# Shaping a nanobody against a DUF3277 protein

Our target is a DUF3277 domain-containing protein, and the chain we use may be just one domain of it. The site we are looking at is made of loops, with neighbouring strands and a stretch of helix.

Here is the target: MSNEVHEYDAMNVTTTVGGIVITGYSDGSLVECSQDNDNFTTKVSAQGDVGVANSNNPLGTIKIMLTQTSPSLSYLNQLANSKATVPIWVTSNNEMKEKIGGTKAKVTKPADAKFSNNIEDREFDLKVFDYTVVPG

And here is the starting binder, a nanobody of 120 residues: QVQLVESGGGMVQPGGSLRLSCAASGFTSDDDLDSWVRRAPGKGPEWVSVIFVKDGSTSYADSVEGRFTISRDNAKNTLYLQMNSLKPEDTALYYCARTTQYPSGPTTYWGQGTQVTVSS

Modelled complex:
């Protein structure tokens, strides 16, 4: 049991924005997915009672890190400039399948641009209005 | 050999309707994403609608929501886009696309496009 080997290959992770595959990622990180807020908060009274407030805030953030040579760069900048609402889906077709994203997201701004003698990174944040982690 | 073939484009007056079809062949994955993307003259690609092959969930661009309906016939492996209440700004070359990881990692496959023209 404890000696099992499970394999993960980043090449089996697909990110689509508006139905179009995103490629040309920078070194070390493809995509980061997070929900912005907890599903509930707690408060403990002076007497030790616990209050729980549920949250219905479905906002999430998906970060995409590309190189400045990425073929996807102009597309994401175009989405940011047009303020388009698009679906974003991150799917992993590894042994443990995962699907994270939402049907309504916006690229928050064009990537900050640094021009140097080196190839620089271009980061995009997408705000996902209906952030979803599909149970596996 | 994978292939996507669009059909159903044409000329139509404002307010009219068209139904686009996209016949898919050679795909073996059930975890794929089908989409319609359009390109108007002088503009970059604009996504229109997506549908997940496996669970049938859909999403639409704000500019077409309520007017366009994406659907699939899984038995025929065919993707549809029903376009109602068409406007001149819907004029574009419409592509169907499928994004799949199989066999060579994440790839979007495109059809040849079908032209939709909305004008008086």
């Amino acid at each position: 049991m404890s000696n099992e080997v499970h394999e993960y290959d980043a090449m089996n992770v697909t990110t689509t924005v508006g139905g179009i595959v995103i490629t040309g990622y920078s070194d070390g990180s493809l995509v980061e997915c997070s929900q912005d807020n907890d599903n509930f908060t707690t408060k403990v009274s002076a007497q030790g009672d616990v209050g729980v407030a549920n949250s219905n805030n479905p906002l999430g953030t998906i970060k995409i890190m590309l190189t400045q040579t990425s073929p996807s760069l102009s597309y994401l900048n175009q989405l940011a400039n047009s303020k388009a609402t698009v679906p974003i889906w991150v799917t992993s077709n590894n042994e443990m399948k995962e699907k994270i994203g939402g049907t309504k997201a916006k690229v928050t701004k064009p990537a900050d641009a640094k021009f140097s003698n080196n190839i620089e990174d271009r980061e995009f944040d997408l705000k996902v209005f209906d952030y979803t982690v599909v149970p596996g | 050999q994978v292939q996507l073939v669009e059909s159903g484009g044409g000329m139509v007056q404002p307010g009219g309707s068209l139904r686009l079809s996209c016949a898919a062949s050679g795909f073996t994955s059930d975890d794929d994403l089908d989409s319609w993307v359009r390109r108007a003259p002088g503009k970059g690609p604009e996504w229109v609608s997506v549908i997940f092959v496996k669970d049938g969930s859909t999403s639409y661009a704000d500019s077409v929501e309520g007017r366009f309906t994406i659907s699939r016939d899984n038995a025929k492996n065919t993707l549809y886009l029903q376009m109602n209440s068409l406007k001149p700004e819907d004029t574009a070359l419409y592509y169907c696309a499928r994004t799949t990881q199989y066999p060579s990692g994440p790839t979007t496959y495109w059809g040849q496009g079908t032209q939709v023209t909305v004008s008086s």

Every structure and binding outcome here is computed, not measured. Numbering runs sequentially along each chain, without an antibody scheme. A script picks the replacements, and we compare each variant with the reference, meaning the best design so far. Replacements are always in the binder, and I will say when a residue belongs to the target.

## Around CDR3 and CDR2

When T99L is introduced into CDR3 of the starting design, predicted binding declines. Leucine is larger than threonine and has no hydroxyl. Neither design can be placed reliably on the target, so we have no contacts to explain the drop, and the start remains our reference.

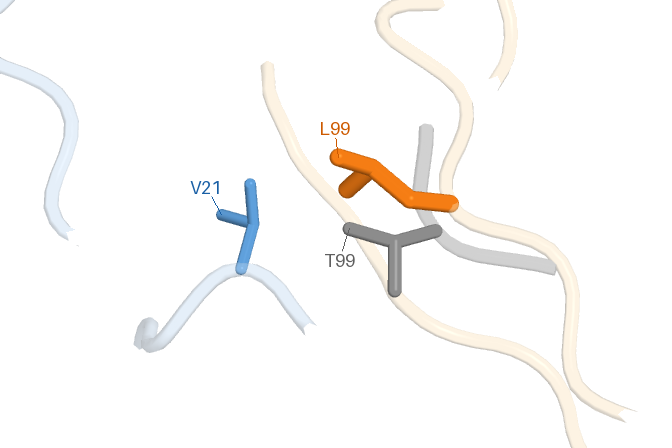
T99L near target V21, with the old binder laid onto the new pose, the old side chain in gray, the new one in orange and the target in blue. Each close-up shows one of several predicted models, with close polar atoms joined by dashes; a bond that most other predictions lack is treated as absent in the text.

T28I+T99V+T108L is predicted to weaken binding. One threonine in CDR1 and two in CDR3 all become hydrophobic. The placement is still uncertain, and we cannot divide the blame among replacements that arrive together.

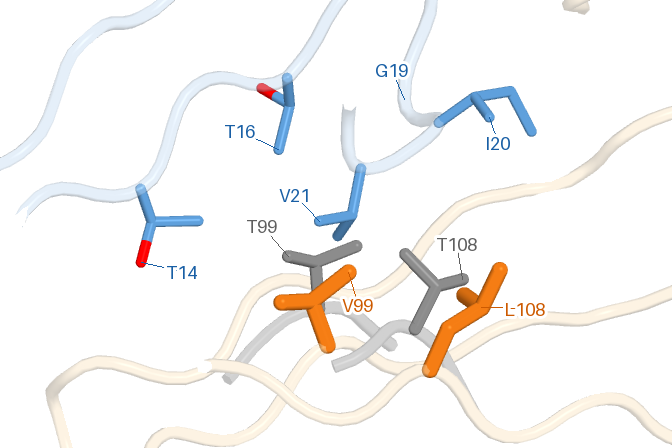
T99V and T108L, with target T14, T16, G19, I20 and V21.

The S59Y variant looks, in the models, like neither a better nor a worse binder than the reference. A small CDR2 serine becomes a large aromatic residue, yet the binder still finds no convincing position on the target. We keep the serine.

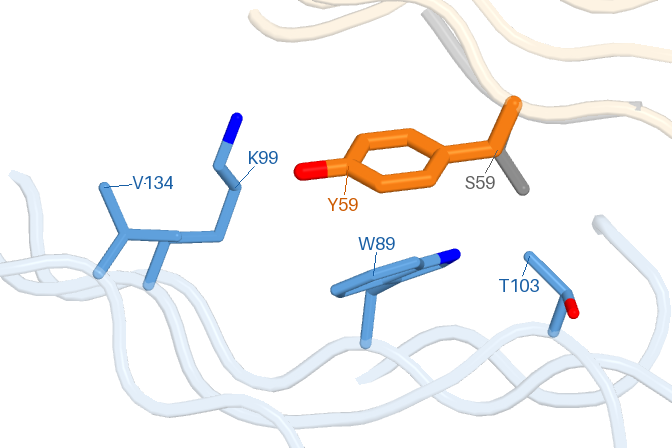
S59Y with target W89, K99, T103 and V134, the old binder laid onto the new pose.

When F52Y is introduced into the reference, predicted binding improves greatly. We now have a well-defined complex, in which Y52 of CDR2 rests against target W89. Tyrosine keeps the ring of phenylalanine, a good partner for a broad tryptophan, and adds only a hydroxyl. Perhaps that polar tip suits a partly exposed position, but no hydrogen bond appears that would account for the gain. This variant becomes the reference.

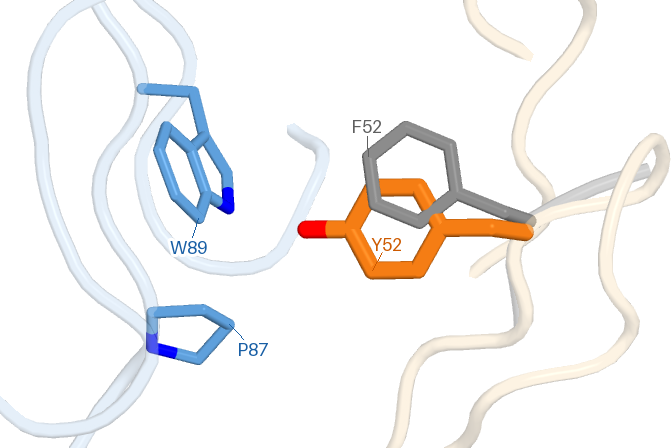
F52Y with target P87 and W89, the old binder laid onto the new pose.

V53I has essentially no effect on predicted binding. Although it sits next to Y52 in CDR2, neither valine nor the slightly longer isoleucine stays in touch with the target, which probably explains the indifference. The reference is unchanged.

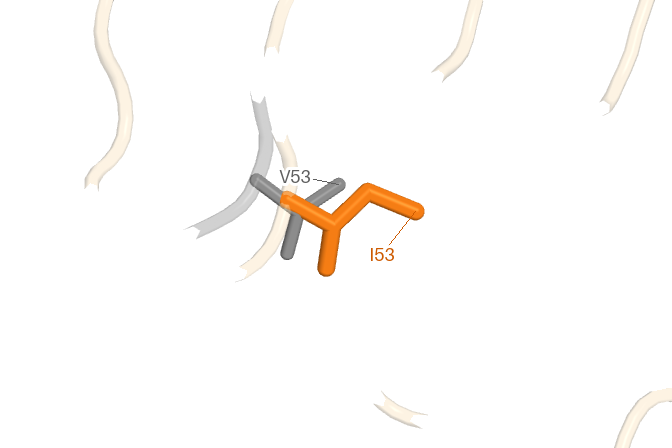
V53I, with no target residue close enough to be drawn.

The T99V variant looks like a far worse binder than the reference in the prediction. T99 donates a hydrogen bond to the backbone of target G19 and lies against target V21. Valine has nearly the same shape, with a methyl in place of the hydroxyl, and with it the complex is no longer well defined. That suggests the hydroxyl is what matters here, so T99 stays.

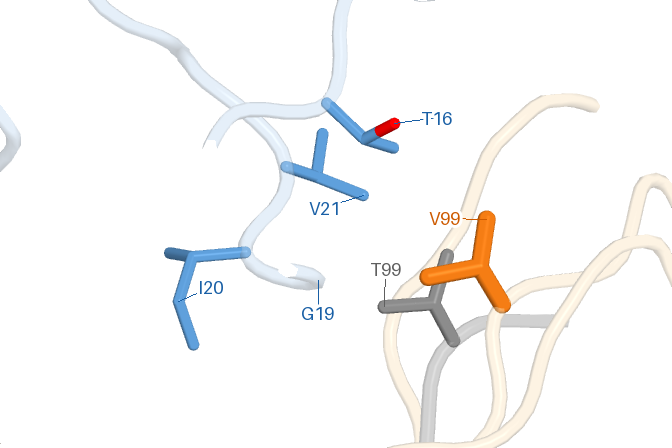
T99V beside target T16, G19, I20 and V21.

When D31F+Y52F+T107I is introduced, computed binding declines sharply. In the reference, D31 of CDR1 makes no lasting contact, Y52 meets target W89, and T107 of CDR3 just grazes target V21. The variant cannot be placed with any assurance. Undoing F52Y is the natural suspect, given what that replacement does alone, but the other two may contribute. We keep none of them.

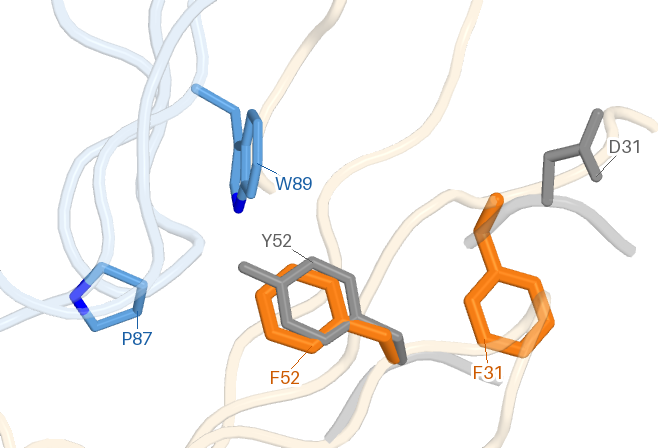
Y52F and D31F with target P87 and W89, the variant laid onto the earlier design's pose.

## CDR1 and its surroundings

T28I+D34M+V53I improves predicted binding, and all three replacements go into the new reference. Positions 28 and 34 are in CDR1 and position 53 is in CDR2. None holds a contact with the target before or after, so the interface does not explain the result. Since V53I alone is neutral, we might suspect an effect of the more hydrophobic CDR1 on the binder's own structure, but no variant isolates either replacement there.

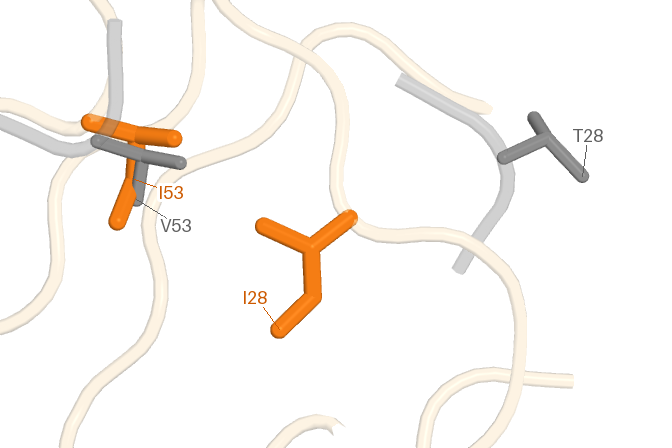
T28I and V53I, the old binder laid onto the new pose, with no target residue near enough to draw.

The L33V variant is modelled as a better binder than the reference. Leucine at this CDR1 position presses against target G19, whereas the shorter valine only brushes it. Meanwhile, binder V50 gains a contact with target P87. A plausible reading is that less bulk beside the target loop lets CDR2 settle closer. We carry V33 forward.

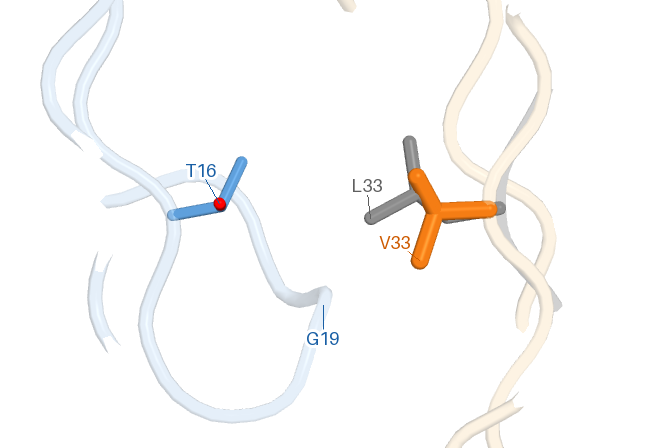
L33V beside target T16 and G19.

## The CDR3 and CDR2 contact patches

When T108I is introduced into this reference, predicted binding falls steeply. T108, in CDR3, nestles against target I20 and V21 and forms a hydrogen bond with the backbone of that valine. Isoleucine keeps the packing but cannot make the bond, and binder V50 also loses target P87. The hydrophobic target side chains might seem to invite isoleucine, but their backbone apparently needs a polar partner. We keep threonine.

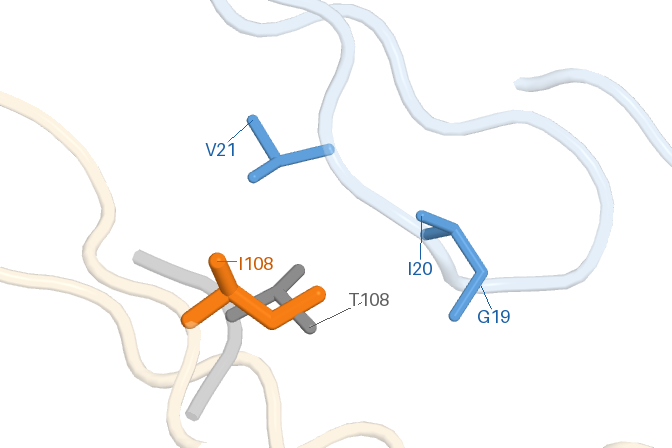
T108I with target G19, I20 and V21.

T108Y is predicted to weaken binding severely. The packing and hydrogen bond of threonine give way to a complex with no dependable arrangement. Tyrosine does have a hydroxyl, but it sits at the far end of a large ring, probably too far out to serve the same backbone.

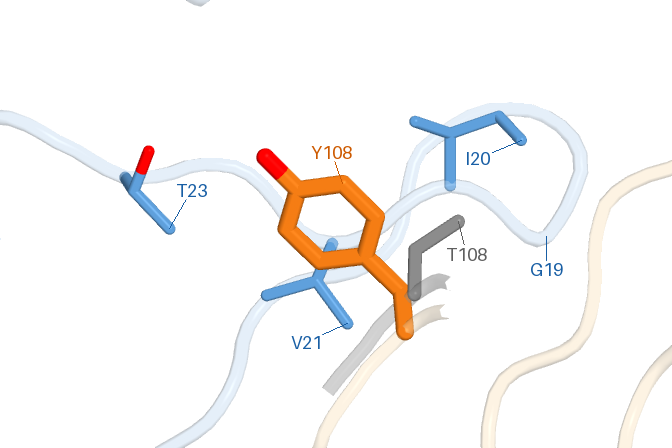
T108Y with target G19, I20, V21 and T23, the variant laid onto the earlier design's pose.

The Y52L variant looks, by computation, like a far worse binder than the reference. Over in CDR2, Y52 by now lies against both P87 and W89 of the target. Leucine maintains neither contact, and binder S59 loses its hold on target P87 too. Being hydrophobic seems insufficient here. Together with the phenylalanine result, this points to a need for both the reach of the ring and its hydroxyl, and Y52 stays.

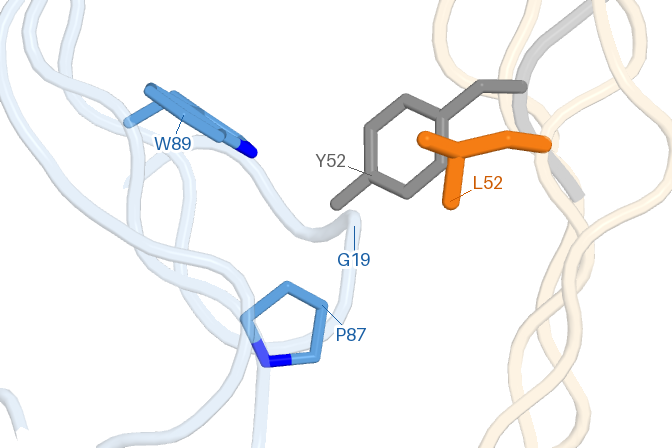
Y52L with target G19, P87 and W89.

When V33T+T100P+T107I is introduced, predicted binding declines. Position 33 still skims target G19, position 107 still skims target V21, and position 100 in CDR3 has no regular partner either way. Elsewhere, binder S104 gains a hydrogen bond to target N12, while T108 loses its packing against target I20. Proline restricts the backbone and might reshape CDR3, but we cannot single it out. The reference stands.

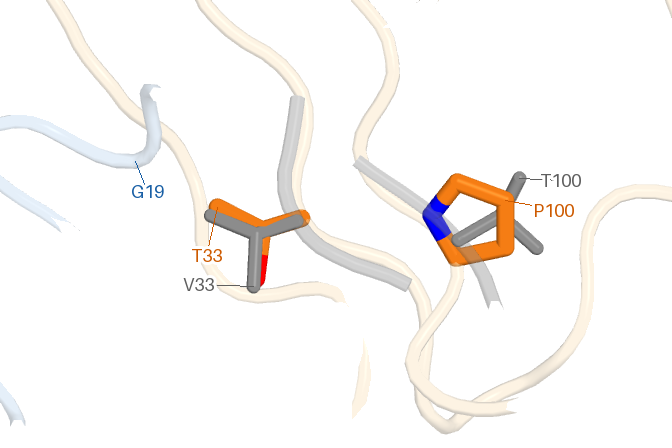
V33T and T100P, with target G19.

T108L weakens predicted binding by a wide margin. Like isoleucine, leucine still contacts target I20 and V21 but gives up the hydrogen bond to the backbone. Binder V33 gains packing against target G19, as does P106 against target V21, while framework P45 loses target S74. The new nonpolar contacts appear unable to repay what is lost, so we leave this variant behind.

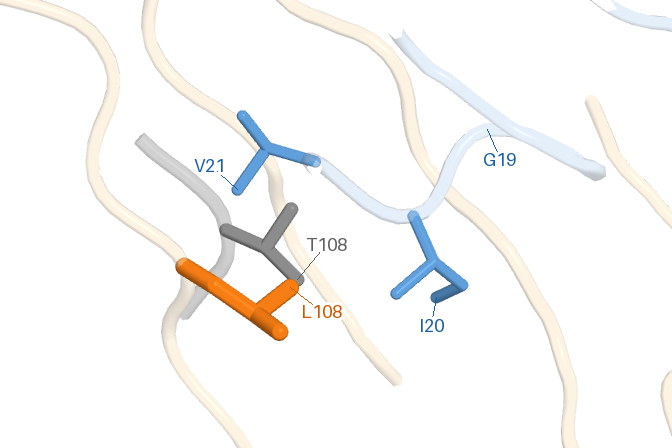
T108L beside target G19, I20 and V21.

The T108D variant looks like a much poorer binder than the reference in the models. Its position on the target is too uncertain to tell us what replaces the contacts of threonine. Aspartate is small and polar, but it normally cannot donate a hydrogen bond, and its charge would probably be costly to bury beside target I20 and V21.

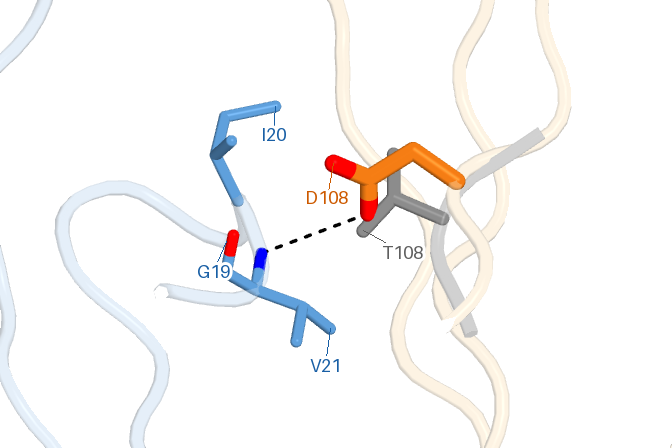
T108D beside target G19, I20 and V21.

When V50L+A97M+T108K is introduced, expected binding drops heavily. In the reference, V50 of CDR2 fits against target G18 and P87, A97 of CDR3 lightly touches target I20, and T108 bonds to the target backbone. All three side chains grow, one gains a charge, and no reliable complex remains. Lysine would fit the pattern of losses at position 108, though crowding at the other positions could also be responsible. None is kept.

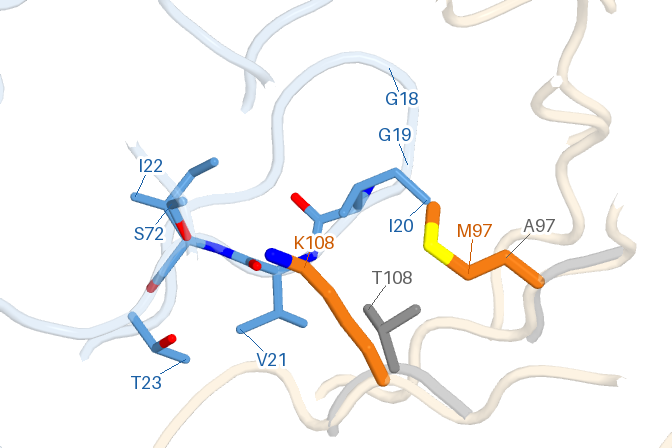
T108K and A97M with target G18 through T23 and S72, the variant laid onto the earlier design's pose.

P106S leaves predicted binding about where it is. Proline in this part of CDR3 leans on target T14. Serine keeps that contact and adds a hydrogen bond to the same residue through its own backbone. The bond may be offset by greater loop flexibility, though that is only an inference. The reference keeps its proline.

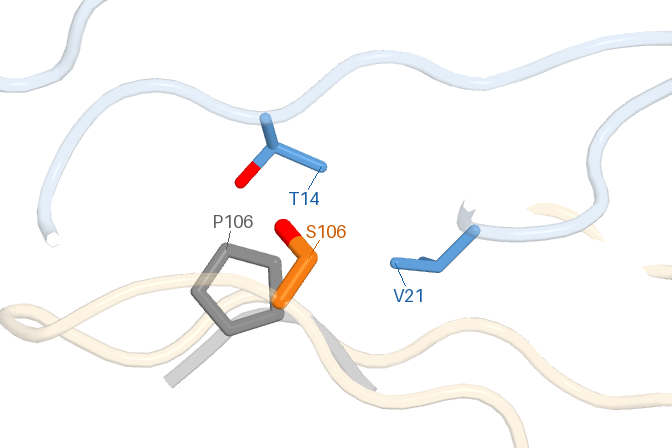
P106S with target T14 and V21.

## The interface as a whole

The best design overall is the reference established by L33V. It carries T28I+L33V+D34M+F52Y+V53I, has a confidently modelled interface, and is predicted to bind far better than the start.

Here is its sequence: QVQLVESGGGMVQPGGSLRLSCAASGFISDDDVMSWVRRAPGKGPEWVSVIYIKDGSTSYADSVEGRFTISRDNAKNTLYLQMNSLKPEDTALYYCARTTQYPSGPTTYWGQGTQVTVSS

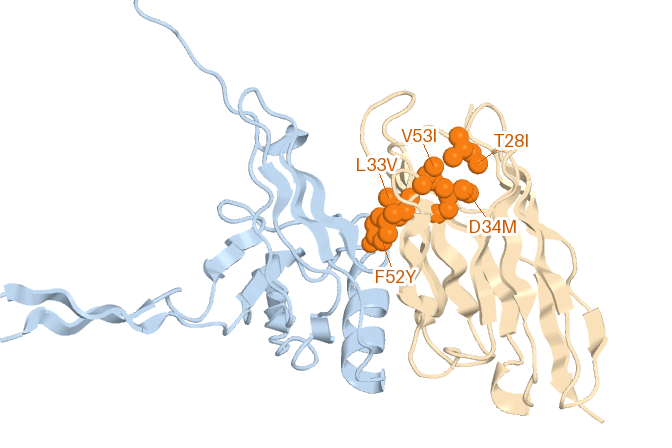
The whole final complex, with the target in pale blue, the binder in pale orange and the side chains that differ from the start as orange spheres.

So what does this target want? The predictions favor a binder that meets the target loop from G18 to V21 with both hydrogen bonds and close packing. Binder S35 and W47 bond to the backbone of target G18, T99 to that of target G19, and T108 to that of target V21. Framework V37 and W110 join T108 around target I20, while binder P106 rests on target T14.

Beside that loop, binder V50, Y52 and S59 gather around target P87, with Y52 also reaching target W89. Framework W47 lies against target G18, Y75, V86 and P87, and P45 meets the target helix at S74 and Y75. No variant tests these framework residues, so their roles rest on the modelled structure alone.

As for side chains, the predictions favor tyrosine at 52 over phenylalanine or leucine, and a compact valine at 33 over leucine. They favor I28, M34 and I53 as a group, and accept either proline or serine at 106. At 99 and 108 they favor threonine, which can pack closely while offering a hydroxyl to the target backbone. They advise against purely hydrophobic replacements at either position, and against a large ring or a charge at 108, however greasy the neighbouring target side chains look.